Client: A tyrosine sits in a loop of my target, beside a histidine, a cysteine and a methionine. The protein is ABC transporter G family member 3 (ABCG3) from Arabidopsis thaliana.

The target sequence, possibly a single domain, is: IAWKDLTVTMKGKRKYSDKVVKSSNGYAFPGTMTVIMGPAKSGKSTLLRALAGRLPPSAKMYGEVFVNGSKSHMPYGSYGFVERETQLIGSLTVREFLYYSALLQLPGFLFQKRSVVEDAIQAMSLSDYANKLIGGHCYMKGLRSGERRRVSIARELVMRPHILFIDEPLYHLDSVSALLMMVTLKKLASMGCTLVFTIYQSSTEVFGLFDRICLLSNGNTLFFGETLACLQHFSNAGFPCPI

My starting minibinder is: SPEDLQRLAEKIIELTREVFRALMLAKQGDPETALRKIEDLERKLQELEDEIGKYSPEEAKRLQDEVEKLREWLEYIRKLIEFLLRE

Backbone model:
Amino acid sequence: IAWKDLTVTMKGKRKYSDKVVKSSNGYAFPGTMTVIMGPAKSGKSTLLRALAGRLPPSAKMYGEVFVNGSKSHMPYGSYGFVERETQLIGSLTVREFLYYSALLQLPGFLFQKRSVVEDAIQAMSLSDYANKLIGGHCYMKGLRSGERRRVSIARELVMRPHILFIDEPLYHLDSVSALLMMVTLKKLASMGCTLVFTIYQSSTEVFGLFDRICLLSNGNTLFFGETLACLQHFSNAGFPCPI
Amino acid sequence: SPEDLQRLAEKIIELTREVFRALMLAKQGDPETALRKIEDLERKLQELEDEIGKYSPEEAKRLQDEVEKLREWLEYIRKLIEFLLRE
Repeated sequence: IAWKDLTVTMKGKRKYSDKVVKSSNGYAFPGTMTVIMGPAKSGKSTLLRALAGRLPPSAKMYGEVFVNGSKSHMPYGSYGFVERETQLIGSLTVREFLYYSALLQLPGFLFQKRSVVEDAIQAMSLSDYANKLIGGHCYMKGLRSGERRRVSIARELVMRPHILFIDEPLYHLDSVSALLMMVTLKKLASMGCTLVFTIYQSSTEVFGLFDRICLLSNGNTLFFGETLACLQHFSNAGFPCPI
Repeated sequence: SPEDLQRLAEKIIELTREVFRALMLAKQGDPETALRKIEDLERKLQELEDEIGKYSPEEAKRLQDEVEKLREWLEYIRKLIEFLLRE
């Protein structure tokens, strides 16, 4: 996927539209992890949604998005989008939740839905949790935040997407859970899934796992390139990366 | 009592699982039986909501929230089953 001169405006409280993303350029190669980094209100979630075709009705997009060199929209079912906070059904086990999610999302009958669910469980390192209740509601303890986040991603994997967009995969995760998530996502990418996701902040260990960085501030793309080039760019300018 | 609220929570969990089992039954080719199960589950959910209503809103807030979520799922799945019956 690639984008050129991508600008997104949103209705503000005033009569005039606010530019949330300002002439952004970038790309994500197949089977890689491309990260959109930036502080709160930098436009990272808006850029992610624009690339996925998930902008709210109050937003307008200008510029171009290319998928495999084509300007066409991504086909239905070819991509996944994982929201920052995903509603899980705590009364179901992990396997049940993924299975019923597949039943609801796929048109028609698919007798192979069990294999897709088992593949998603394995891809997200959920095998030990598959028969456990998701929980976290109705006075019931459940999965920890790291496992819940992996379930959220696994739900989208049942559609076998070529491109997966994830809004803040590390949201509310401790450092160990965050590292496990990134290792898991890197393995997922190596198996052919293209990953594009947003991150507010990362540790040095997590940062080293990213293939490409799109650094945003105030809607502006401050840097786009490979992770190592990002470190060299700021070091050469006398501003070491604050990570 | 805390034990009563826990018992009601367990009932919500079981009803939720039964709703999704009815969805599975409909997709496996028996939407008529699934619809009857959904109708029974709608009645059970109403009875459960009435029982929860005997508690103060502060005591039962999380249970009431979960019942509303389950009612939305019931309505959605009922419509899906009715669609399958017309095929």

Consultant: That is the target's Tyr139. The binder's first and third helices meet its loop and a hydrophobic surface that includes Tyr99, Tyr100 and Leu104. The binder has 87 residues, and every residue we discuss with a higher number is the target's; the rest are the binder's. All structures and binding effects here come from calculation rather than experiment.

Client: What does Met24→Leu + Gln28→Met do to the starting design?

Consultant: It is predicted to boost binding, so this design becomes the reference, the best so far, on which new mutations are made. In the first helix, Met24 lies against Tyr99 and Tyr100, whereas Leu24 meets Leu103 and Leu110. A branched hydrocarbon plausibly fits well among those leucines. Residue 28 has no lasting contact either way, but the two mutations share the credit.

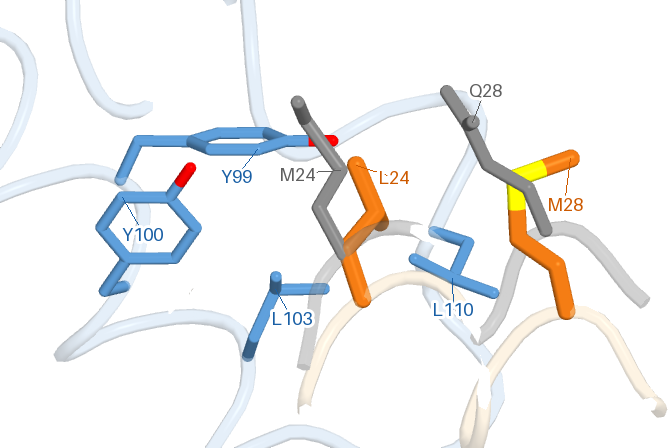
Met24→Leu + Gln28→Met, with old side chains gray, new ones orange, and target residues Tyr99, Tyr100, Leu103 and Leu110 blue. The close-ups each come from a single predicted structure, whose polar contacts are dashed; only those that persist from model to model count as bonds in the text.

Client: What about Met28→Gln + Tyr76→Leu?

Consultant: This pair is predicted to diminish binding, and the reference stands. Tyr76, in the third helix, grazes Leu104, while the shorter leucine finds no stable partner. Losing that reach may matter, though residue 28 changes too.

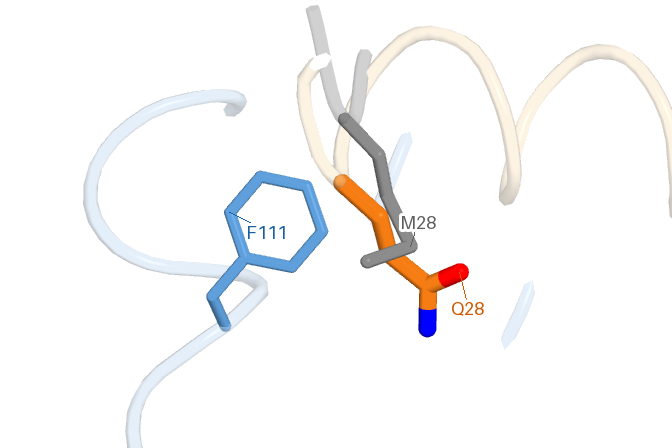
Met28→Gln, shown with the target's Phe111.

Client: And Leu24→Tyr + Met28→Gln?

Consultant: Predicted binding diminishes slightly, so neither is kept. Tyr24 rests on Tyr99 and gives up Leu103 and Leu110, while Ala9 picks up Tyr139. Like the original methionine, tyrosine misses the leucine pair, which suggests that pair is the more useful partner.

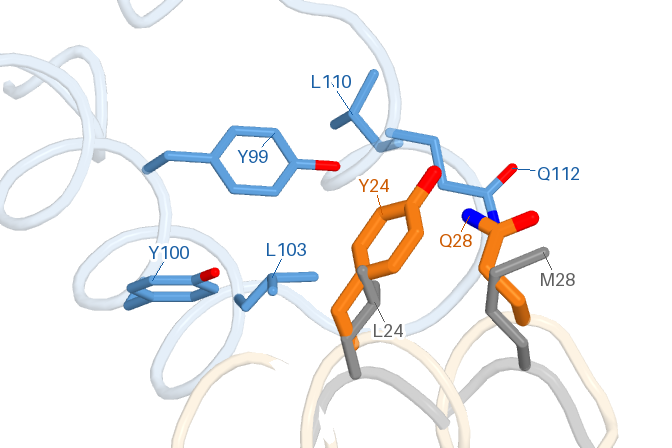
Leu24→Tyr + Met28→Gln, with the target's Tyr99, Tyr100, Leu103 and Leu110.

Client: How does Val19→Ala + Met28→Gln fare?

Consultant: A slight boost to binding is predicted. Neither position holds a steady contact, so local contacts don't explain it. Elsewhere, Gln6 gains a hydrogen bond to the Tyr139 backbone and Leu24 adds Tyr99, perhaps through a small shift of the first helix. The new reference carries Ala19 and Leu24, with Gln28 restored.

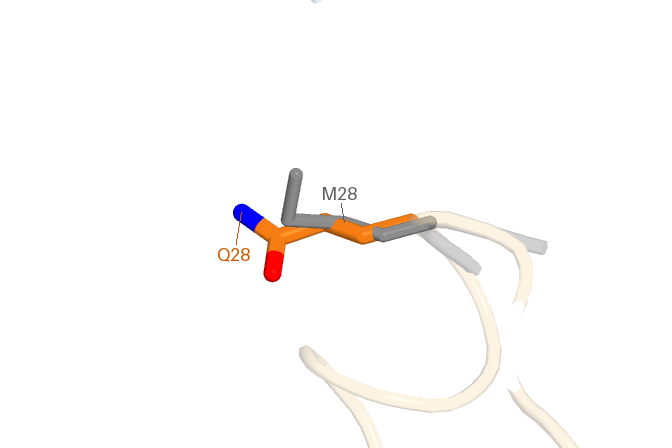
Met28→Gln, with no target residue near enough to draw.

Client: What happens with Glu10→Leu?

Consultant: Predicted binding is essentially unchanged, so Glu10 stays. Leucine reaches Met140 where glutamate has no regular partner, and Lys27 and Gln28 meet Phe109. However, Tyr139 loses both the Gln6 hydrogen bond and its contact with Leu63, so gains and losses may cancel.

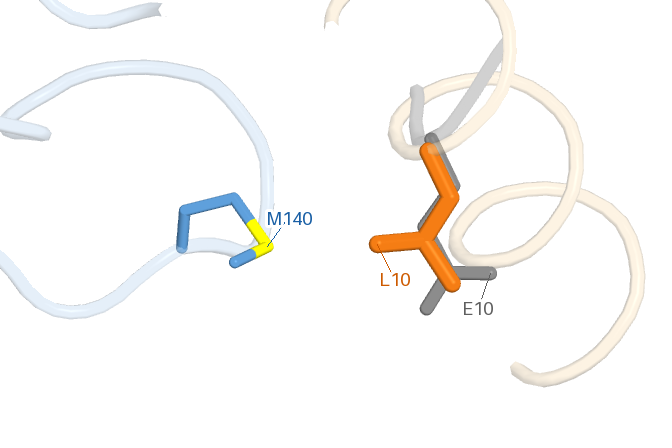
Glu10→Leu beside the target's Met140.

Client: And Ala19→Val + Arg21→Trp?

Consultant: Binding is predicted to hold about level, and the reference remains. Arg21 only brushes Tyr100, whereas tryptophan hydrogen-bonds to it. Ile12, Thr16 and Arg17 gain packing, but Leu24 loses Tyr99 and Leu63 loses Cys138. An added hydrogen bond need not improve the interface as a whole.

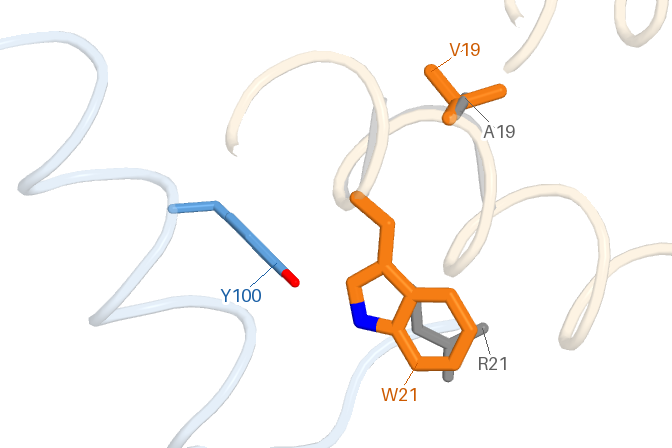
Ala19→Val + Arg21→Trp, with the target's Tyr100.

Client: What of Ala19→Val + Glu66→Met?

Consultant: That design is predicted to diminish binding and is set aside. Both side chains at 66, in the third helix, lie against His137, while Leu63 loses Cys138. Glutamate may suit the polar histidine ring better, but Val19 could contribute despite making no steady contact.

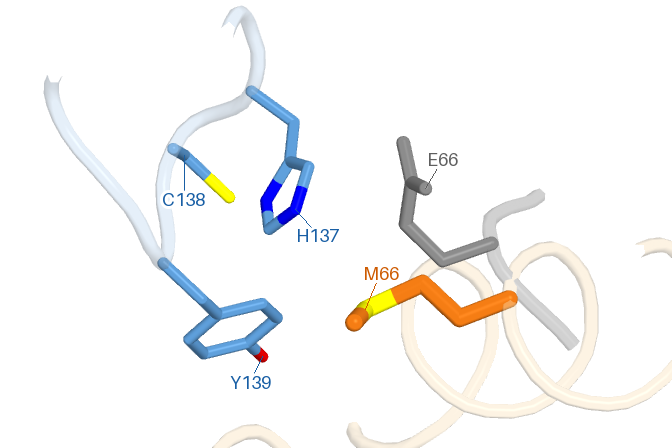
Glu66→Met, with the target's His137, Cys138 and Tyr139.

Client: How about Ala19→Val + Glu59→Leu?

Consultant: Expect it to diminish binding slightly, leaving the reference in place. Glu59 skims Tyr139; leucine loses that touch, and the Gln6 hydrogen bond disappears too. The cost could come from a looser hold on the loop or from restoring valine.

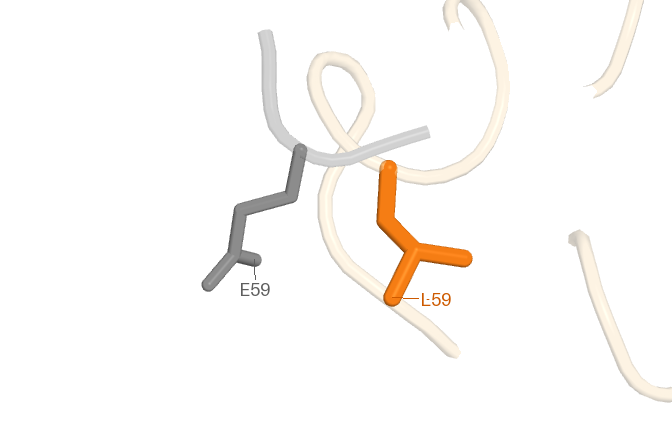
Glu59→Leu, with no target residue within drawing range.

Client: What does Arg62→Leu do?

Consultant: It is predicted to boost binding, and as a single mutation it earns the credit. Arg62, in the third helix, touches Cys138, whereas leucine settles against His137 and Tyr139. Ala9, Ile12 and Glu66 all gain Met140, although Leu63 loses Cys138. A compact, uncharged side chain probably fits the two rings better than a long, charged one. Leu62 joins Ala19 and Leu24 in the reference.

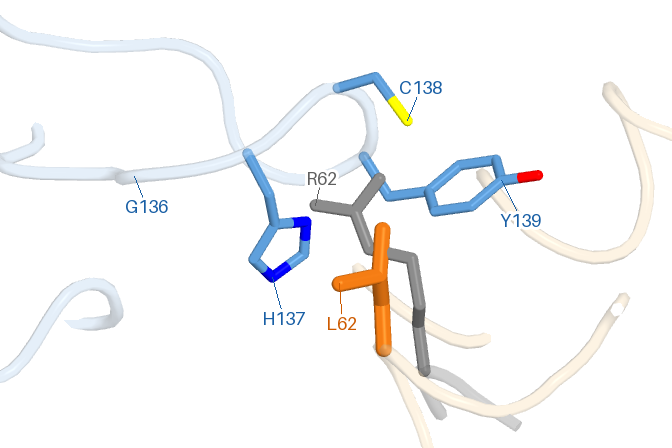
Arg62→Leu, with the target's Gly136, His137, Cys138 and Tyr139.

Client: And Ala19→Val + Lys27→Arg + Leu62→Arg?

Consultant: Together they are predicted to diminish binding sharply, so none is kept. Arg27 hydrogen-bonds to the backbone of Leu103, a residue that lysine leans on. Arg62 loses His137 and hardly reaches Tyr139, while Leu5 and Gln6 let go of that tyrosine. New Cys138 contacts from Ala9 and Glu66 apparently cannot compensate.

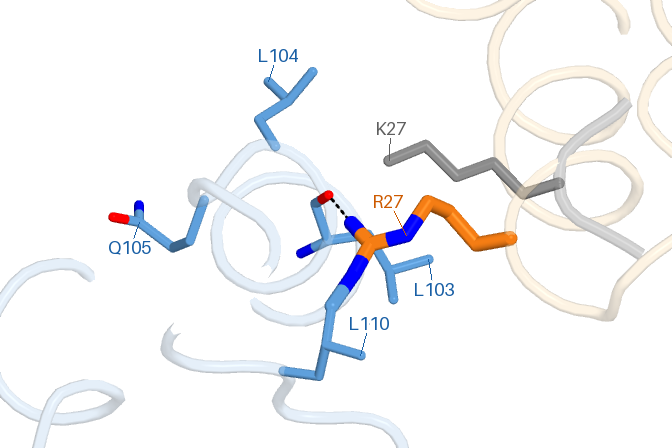
Lys27→Arg, with the target's Leu103, Leu104, Gln105 and Leu110.

Client: What about Ala19→Val + Leu62→Glu?

Consultant: Diminished binding is the prediction, and the reference holds. Glu62 keeps His137 but loses Tyr139; farther away, Thr16 gains Leu92 and Tyr76 leaves Leu104. Negative charge seems a poor substitute for leucine too, though the accompanying valine clouds the comparison.

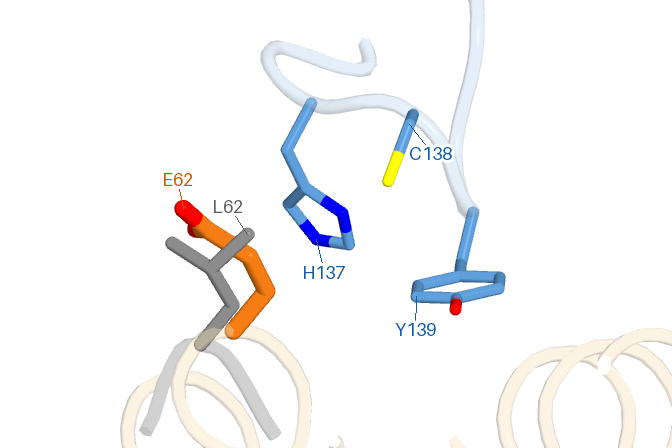
Leu62→Glu, with the target's His137, Cys138 and Tyr139.

Client: How does Ala19→Val + Leu62→Arg + Glu72→Asp compare?

Consultant: It is predicted to diminish binding greatly and is dropped. Arg62 exchanges both rings for Cys138, Gln6 releases Tyr139, and Ala9 loses Met140. Neither acid at 72 has a steady target contact, so its share of the loss is unclear.

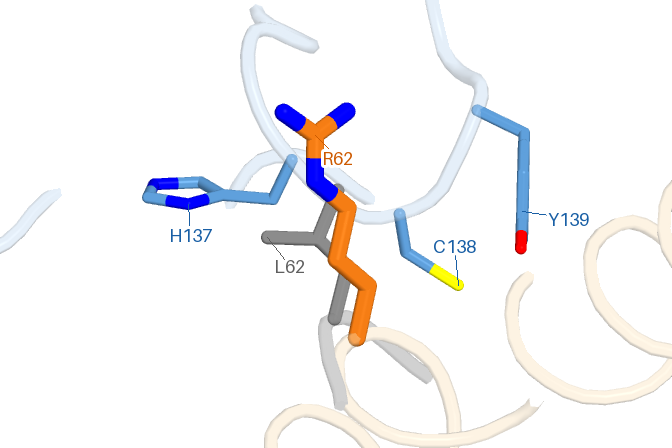
Leu62→Arg beside the target's His137, Cys138 and Tyr139.

Client: And Glu10→Arg + Ala19→Val + Leu62→Arg?

Consultant: Predicted binding diminishes, so the reference stays. Arg10, like glutamate, finds no lasting partner. Arg62 again moves to Cys138, and Ala9, Ile12 and Glu66 all lose Met140. Undoing the packing that comes with Leu62 is a likely cause.

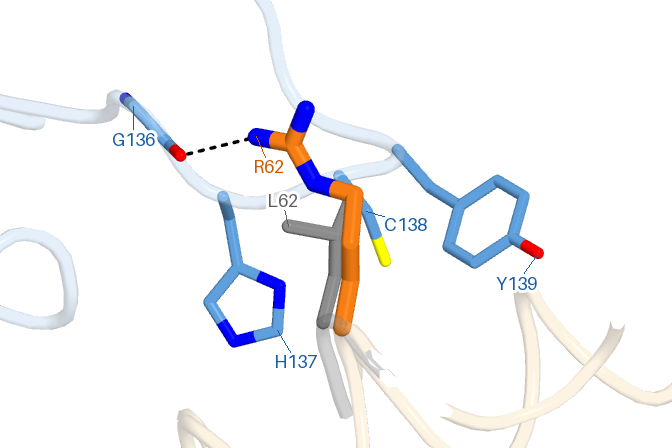
Leu62→Arg, with the target's loop from Gly136 to Tyr139.

Client: What happens with Ala19→Val + Glu59→Arg + Leu62→Arg?

Consultant: This combination is predicted to diminish binding steeply and is not adopted. Residue 59 goes from skimming Tyr139 to a backbone hydrogen bond with it, and Ile13 gains His137. Yet Arg62 trades the rings for Cys138, Gln6 loses Tyr139, and Ala9 loses Met140, which probably outweighs those gains.

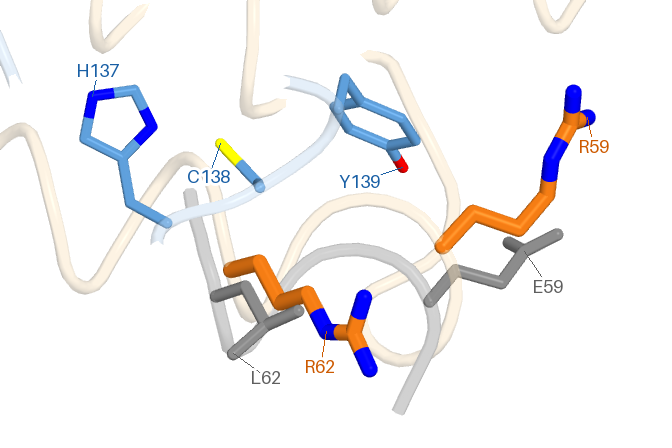
Glu59→Arg + Leu62→Arg, with the target's His137, Cys138 and Tyr139.

Client: Which design is best overall?

Consultant: The one carrying Val19→Ala + Met24→Leu + Arg62→Leu. It is predicted to boost binding greatly over the start, with moderate confidence in the modelled interface.

Its sequence is: SPEDLQRLAEKIIELTREAFRALLLAKQGDPETALRKIEDLERKLQELEDEIGKYSPEEAKLLQDEVEKLREWLEYIRKLIEFLLRE

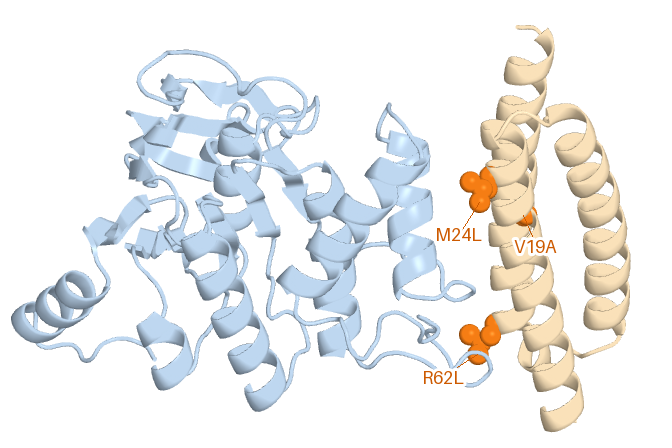
The whole final complex, with the target pale blue, the binder pale orange, and side chains that differ from the start as orange spheres.

Client: So what does this target want from a binder?

Consultant: The predictions favor compact hydrophobic side chains at two patches. At the target's loop, the clearest case is Leu62 against His137 and Tyr139. Leu5, Ala9 and Leu63 also surround that tyrosine, Gln6 hydrogen-bonds to its backbone, Ile12 and Ile13 cover Met140, and Glu66 hydrogen-bonds to His137.

At the helical patch, they favor Leu24 against Tyr99, Leu103 and Leu110. Phe20, Leu23, Trp73 and Tyr76 add hydrophobic packing, and Arg17 forms a salt bridge with Glu96, though of these only Tyr76 is varied. Small Ala19 may help indirectly.

The predictions disfavor either charge at 62 and, more tentatively, Tyr24, Met66 and Leu76, all seen alongside other mutations. Extra contacts from Leu10 or Trp21 bring no net predicted gain, and designs that trade the loop's rings for Cys138 consistently fare worse.